# Editing a minibinder against an Actinomycetes helix-turn-helix protein

The target is a helix-turn-helix protein from Actinomycetes.

Target sequence: MARPARPHPRDLTQSWPDTPSTSAVGEVARLFSLNLRAAIGERSLRAAATACELSHVTLASILDGRAWPDLETIAKLEHGLQTRLWPTA

Starting binder sequence: MSSSSSSSLSRFSGRAEEILREFAAMYERYRRQYLEARSGSEEARRRARESSEALKADIAAYYEALERA

The predicted pose of the binder on its target:
């Protein structure tokens, strides 16, 4: 039997990304995505992804709450956008 | 927006907060190595690759632990 699929970050909110998550990990992902959206600003998704050396599909998935970022992706985003995105306690 | 949104995370249990701090520490270590690799010497790039590989299983475990907290 296959394991159940891990929920996506958006599955842990009532309305992604604006409502708080029901779990700590989901809330981290939600806050990250809000910071990311703000840092992208008016740039197109493709321009932002290029600046961060990522595919635009990867960037879109994170913003949509359909992927959990790995460490390299987080670092690429923070470096490429020149700002901290990962929430701190 | 407040840079941290830290009050949004403080409503979770003490175990969840501990896991989040461990995750943050792991990420800060990786981030430093990642930035060194970009400025880099071949030695720095090698260290970043080794750190990334060593942390792959750890990040999956941290995501899983946070889901259960």
């Amino acid at each position: 039997m296959a394991r159940p699929a891990r929920p996506h970050p958006r599955d842990l909110t009532q309305s992604w990304p604006d409502t708080p998550s029901t779990s700590a990990v989901g809330e981290v992902a939600r806050l990250f995505s809000l910071n990311l959206r703000a840092a992208i600003g008016e740039r197109s998704l493709r321009a932002a992804a290029t600046a961060c050396e990522l595919s635009h599909v990867t960037l879109a998935s994170i913003l949509d709450g359909r992927a959990w970022p790995d460490l390299e992706t987080i670092a690429k985003l923070e470096h490429g956008l020149q700002t901290r995105l990962w929430p701190t306690a | 927006m407040s840079s941290s949104s830290s009050s949004s995370l403080s409503r979770f249990s003490g175990r969840a907060e501990e896991i989040l701090r461990e995750f943050a520490a792991m990420y800060e270590r990786y981030r430093r190595q990642y930035l060194e690799a970009r400025s880099g010497s071949e030695e720095a790039r090698r260290r970043a690759r080794e750190s990334s590989e060593a942390l792959k299983a750890d990040i999956a475990a941290y995501y899983e632990a946070l889901e259960r907290a």

All structures and changes in binding described here come from computation, not experiment.

## Round 1

The binder receives S8→A + Y30→F + R38→L + I59→V. Beforehand, S8 hydrogen-bonds to target E27, Y30 lies against target L71, E72 and A75, R38 forms a salt bridge with target E53 and a hydrogen bond with H79, and I59 touches target D70 and L71.

The variant is thought to be better able to bind the target, and becomes the running best. A8 only grazes the target, while F30 keeps target L71 and E72, L38 keeps H79, and V59 keeps L71. The lost polar bonds seem dispensable, but no single edit can be credited with the gain.

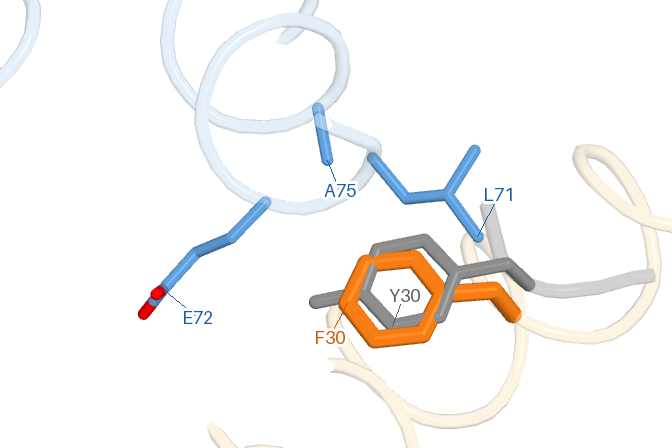
Y30→F beside target L71, E72 and A75, with the old side chain gray, the new one orange and target residues blue. Dashes in these pictures mark polar contacts in a single prediction; the text counts only contacts that most of the models share.

## Round 2

Y63→E replaces a tyrosine in the binder's second helix that touches target V25, W68 and W86 and hydrogen-bonds to the P69 backbone.

Versus the running best, the variant is predicted to bind far worse. E63 keeps target V25 and gains a salt bridge with R6, which apparently cannot replace the aromatic packing and backbone bond. Y63 stays.

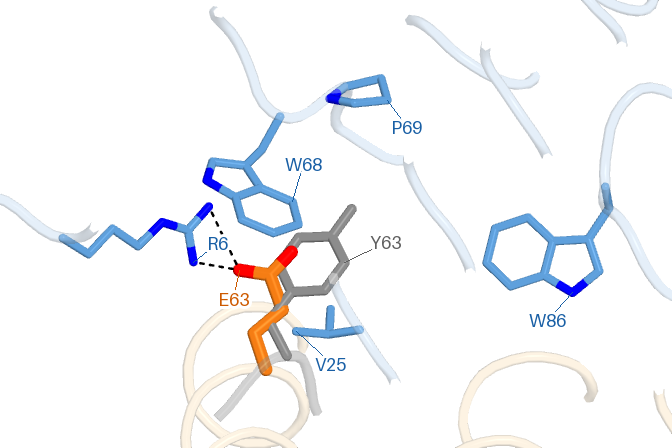
Y63→E among target R6, V25, W68, P69 and W86.

## Round 3

A24→N alters an alanine in the binder's first helix that has no lasting contact with the target.

With this edit, modelled binding rises sharply, and the variant becomes the running best. N24 hydrogen-bonds to target W86 and rests against T88. Elsewhere, binder S7 meets target A89, and binder A8 and Y27 bond to the backbones of target T88 and A75, respectively. The amide probably helps secure the target's C-terminal loop.

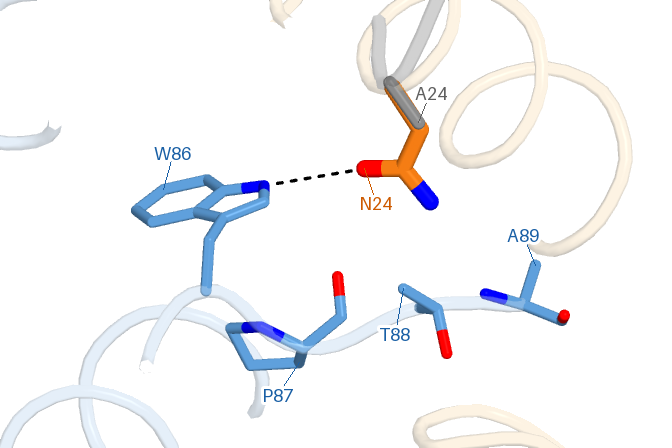
A24→N beside target W86, P87, T88 and A89.

## Round 4

N24→L exchanges the binder's new amide, which contacts target W86 and T88, for a hydrocarbon of similar size.

The edit leaves the predicted hold on the target much looser than that of the running best. L24 touches target W86 but cannot hydrogen-bond through its side chain, and binder A8 loses its bond to target T88. Polarity, more than bulk, seems to matter here, and N24 is kept.

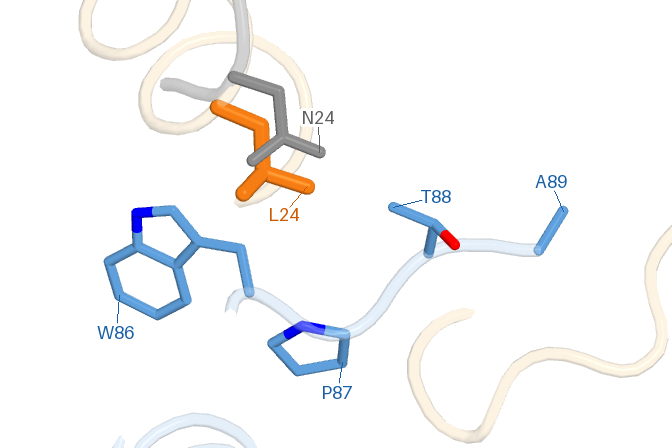
N24→L beside target W86, P87, T88 and A89.

## Round 5

M1→S changes the binder's first residue, which makes no stable target contact.

Predicted binding by the variant resembles that of the running best. Serine finds no partner either, which likely explains the indifference. The edit is not carried forward.

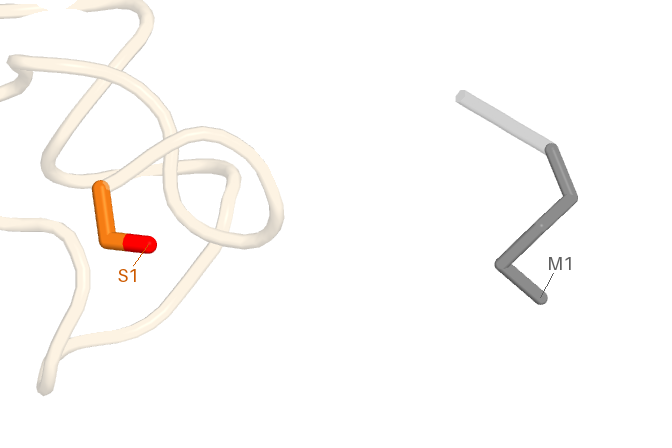
M1→S, with the old binder overlaid on the new pose and no target residue near enough to draw.

## Round 6

F12→L edits a binder loop residue whose ring lies across target T22, S23, A24 and E27.

The variant is thought to be much less able to bind than the running best. L12 reaches only target A24, and binder S7 and A8 lose their contacts with target A89 and T88. A broad, flat ring may both cover this patch and position the binder's loop. F12 remains.

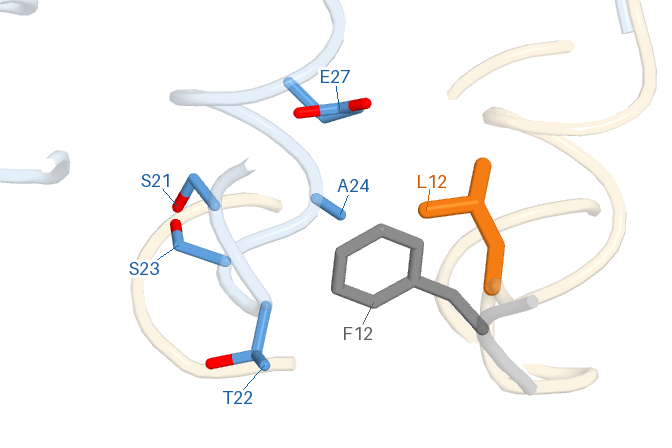
F12→L near target S21, T22, S23, A24 and E27.

## Round 7

V59→W enlarges a residue in the binder's second helix that touches target L71.

Versus the running best, the variant is expected to bind far worse. Yet W59 contacts target D70, L71, I74 and W86 and bonds to the P69 backbone, so its contacts alone do not explain the result. Binder M26 loses target L71, hinting that the bulky ring disturbs nearby packing. V59 is retained.

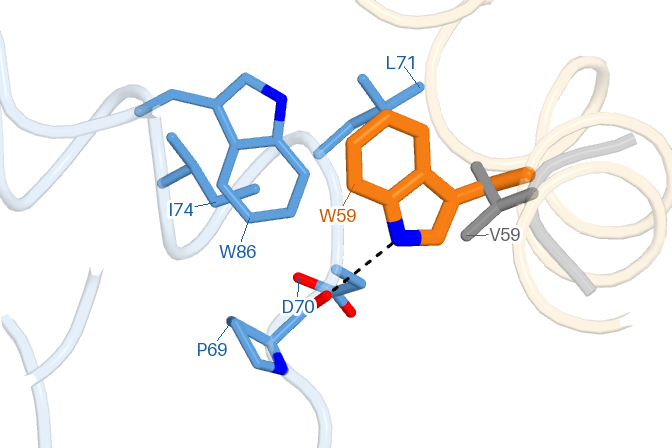
V59→W among target P69, D70, L71, I74 and W86.

## Round 8

A8→Y puts a ring on the binder loop residue whose backbone hydrogen-bonds to that of target T88.

The edit leaves the computed hold looser than that of the running best. Y8 touches target E27, L31 and P87 and bonds to the T88 backbone, but binder S7 loses target A89, and binder L9 loses target E27 and V28. The ring seems to fit at its neighbours' expense, and A8 stays.

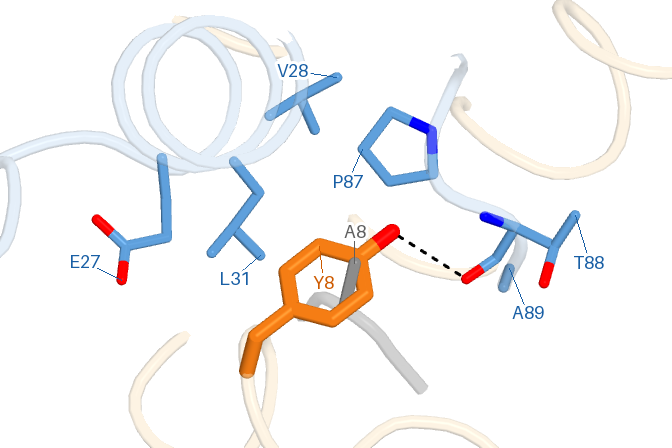
A8→Y near target E27, V28, L31, P87, T88 and A89.

## Round 9

This round combines A8→K + L20→S + N24→M + E28→W. In the running best, A8 bonds to target T88, L20 touches target V28, T88 and A89, N24 bonds to target W86, and E28 pairs with target R84.

With these edits, modelled binding drops steeply, and none is kept. K8 touches target L31 and M24 touches target W86, both without the former hydrogen bonds, while S20 and W28 have no steady partners. A weaker grip on the target's C-terminal loop is plausible, though the blame cannot be apportioned.

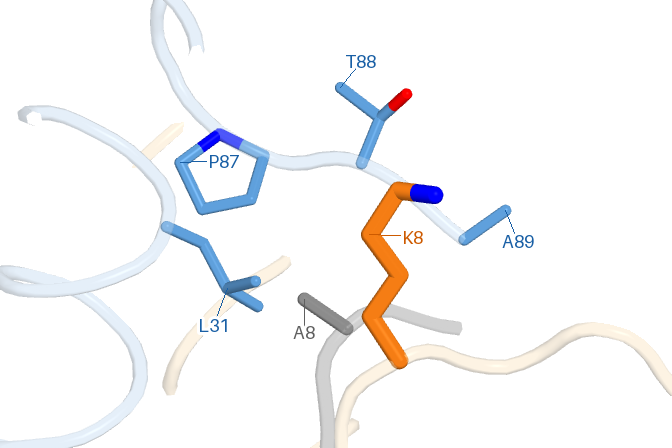
A8→K near target L31, P87, T88 and A89.

## Round 10

E67→K reverses a charge near the end of the binder's second helix, where glutamate touches target V25.

Predicted binding by the variant trails that of the running best. K67 still meets target V25 but sits near target R6, and repulsion between these positive side chains is a likely cause. E67 is kept.

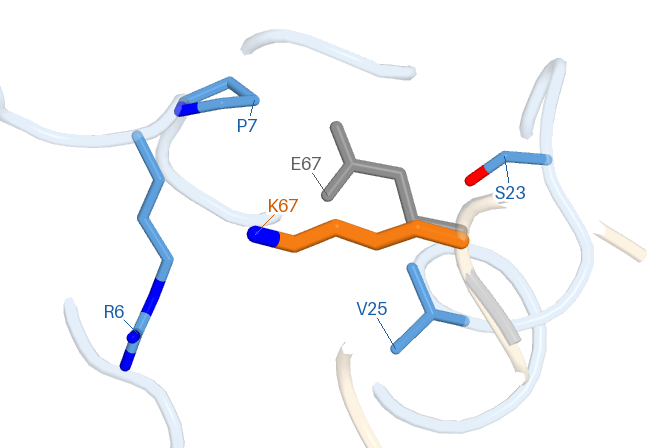
E67→K near target R6, P7, S23 and V25.

## Round 11

The edits are F12→Q + A16→V + Y27→F + Y34→L. Binder F12 covers target T22 to A24 and E27, and binder A16 grazes target A24. Binder Y27 touches target L71, I74, A75 and E78, bonding to E78 and the A75 backbone, while binder Y34 touches target A75 and K76.

The variant is thought to be far less able to bind than the running best, and is dropped. It cannot be placed reliably on the target, so its contacts are unknown. Losing the F12 ring may contribute, given round 6.

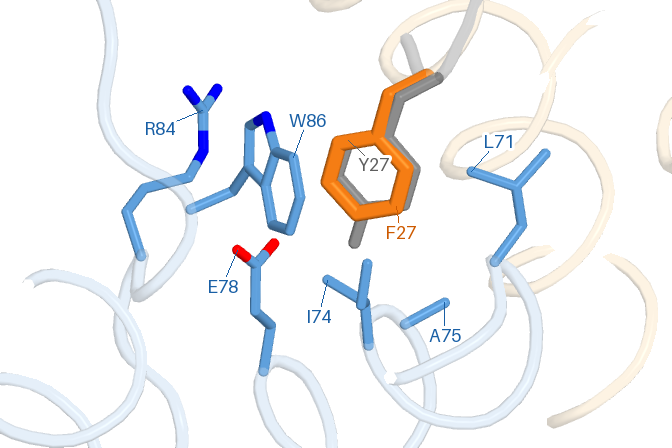
Y27→F with target L71, I74, A75, E78, R84 and W86.

## Round 12

Y34→I replaces a tyrosine in the binder's first helix that rests on target A75 and K76.

Versus the running best, the variant is predicted to bind far worse. I34 touches target E72 and A75 but not K76. A short, branched side chain probably cannot span this stretch of target helix as the ring does. Y34 remains.

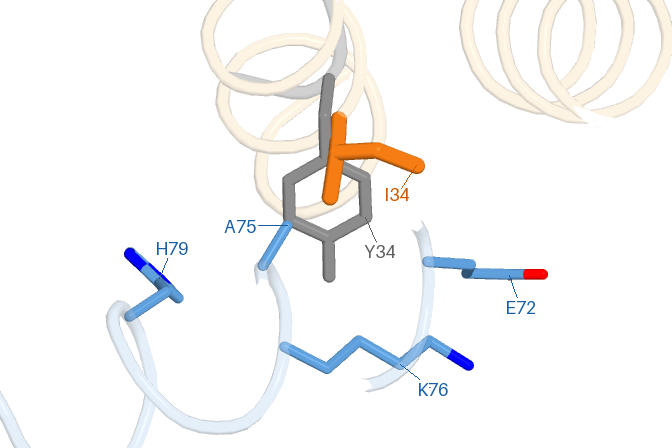
Y34→I beside target E72, A75, K76 and H79.

## Round 13

A8→E introduces a negative charge where the binder's backbone bonds to target T88.

With this edit, modelled binding drops below the running best, so A8 stays. E8 touches target L31, the backbone bond disappears, and binder S7 again loses target A89. Tyrosine, lysine and glutamate variants all share that last loss, suggesting that size matters more than charge at binder position 8.

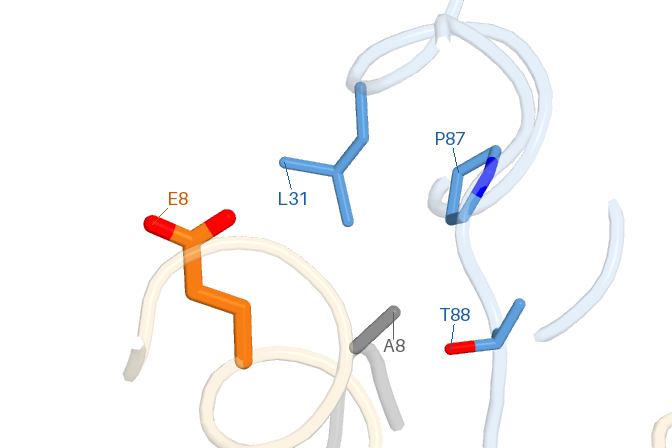
A8→E near target L31, P87 and T88.

## Round 14

The binder receives S7→R + Y27→F + E28→A + Y34→D. Beforehand, S7 touches target A89, Y27 bonds to target A75 and E78, E28 pairs with target R84, and Y34 lies on target A75 and K76.

The edits leave the predicted hold far looser than that of the running best, and are discarded. No dependable arrangement of the complex emerges. Round 12 makes the loss of Y34 a suspect, but the other edits may also contribute.

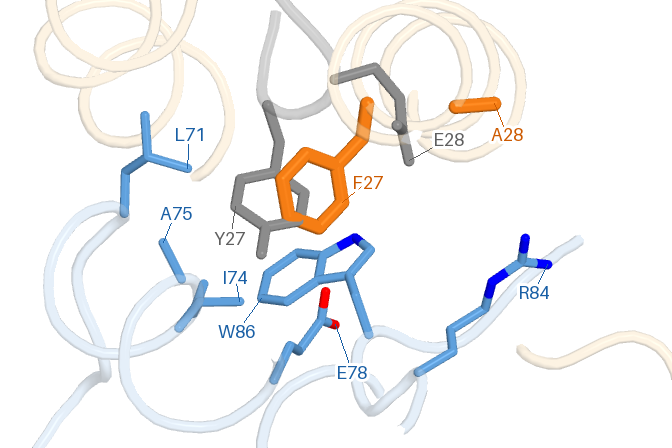
Y27→F + E28→A with target L71, I74, A75, E78, R84 and W86.

## Round 15

Y27→M replaces the binder tyrosine that lies against target L71, I74, A75 and E78 and hydrogen-bonds to A75 and E78.

Predicted binding by the variant resembles that of the running best, which stays unchanged. M27 gives up those bonds but keeps target L71, I74 and A75. Binder N24 trades its bond with target W86 for bonds to the P87 and A89 backbones. Hydrophobic packing may be the main job of position 27, although this rearrangement could mask a cost.

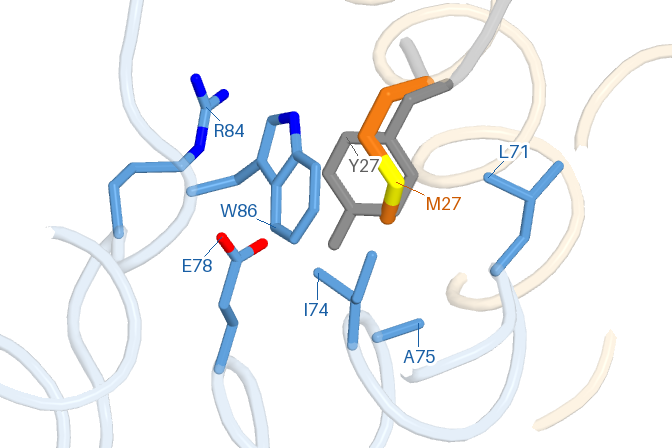
Y27→M with target L71, I74, A75, E78, R84 and W86.

## Round 16

This round combines F12→N + R31→I + A60→N + E67→R. In the running best, F12 covers target T22 to A24 and E27, R31 forms a salt bridge with target E78 and lies against R84, A60 grazes target R6, and E67 touches target V25.

With these edits, modelled binding drops sharply, and none is kept. The binder's placement is too uncertain to read contacts from. Removing the F12 ring and making position 67 positive echo rounds 6 and 10, but neither is isolated here.

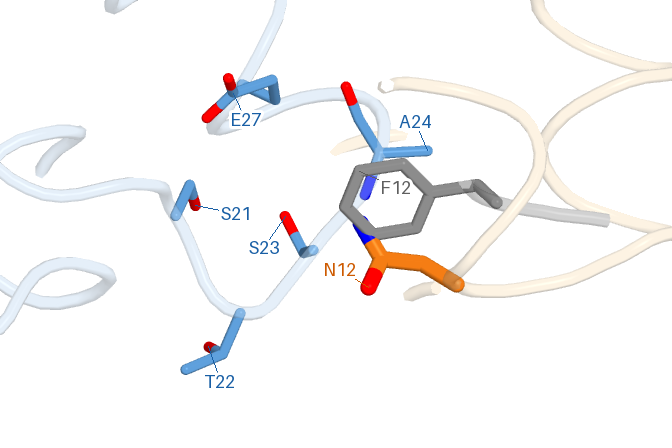
F12→N with target S21, T22, S23, A24 and E27.

## The resulting design

The overall best is the round 3 design, carrying S8→A + A24→N + Y30→F + R38→L + I59→V. It is predicted to bind far better than the starting binder, through a confidently modelled interface.

Final binder sequence: MSSSSSSALSRFSGRAEEILREFNAMYERFRRQYLEALSGSEEARRRARESSEALKADVAAYYEALERA

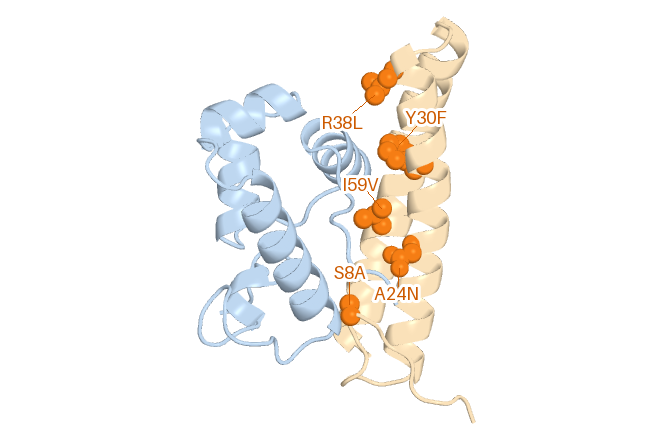
The whole final complex, with the target pale blue, the binder pale orange and side chains that differ from the start as orange spheres.

## What this target wants from a binder

The predictions favour aromatic rings at three binder positions: F12 against the target's T22 to E27 stretch, Y34 on target A75 and K76, and Y63 among target V25, W68 and W86. They also favour a hydrogen-bonding side chain facing the target's C-terminal loop: at binder position 24, asparagine far outperforms alanine and leucine.

Binder F23, M26, Y27, F30, L55 and V59 form a hydrophobic cluster around target L71, and methionine serves about as well as tyrosine at position 27. Binder R11, E28 and R31 supply salt bridges whose individual worth is untested.

The predictions favour keeping binder position 8 small, and avoiding tryptophan at 59 and a positive charge at 67, near target R6. Extra contacts made by a larger side chain do not by themselves mean better predicted binding.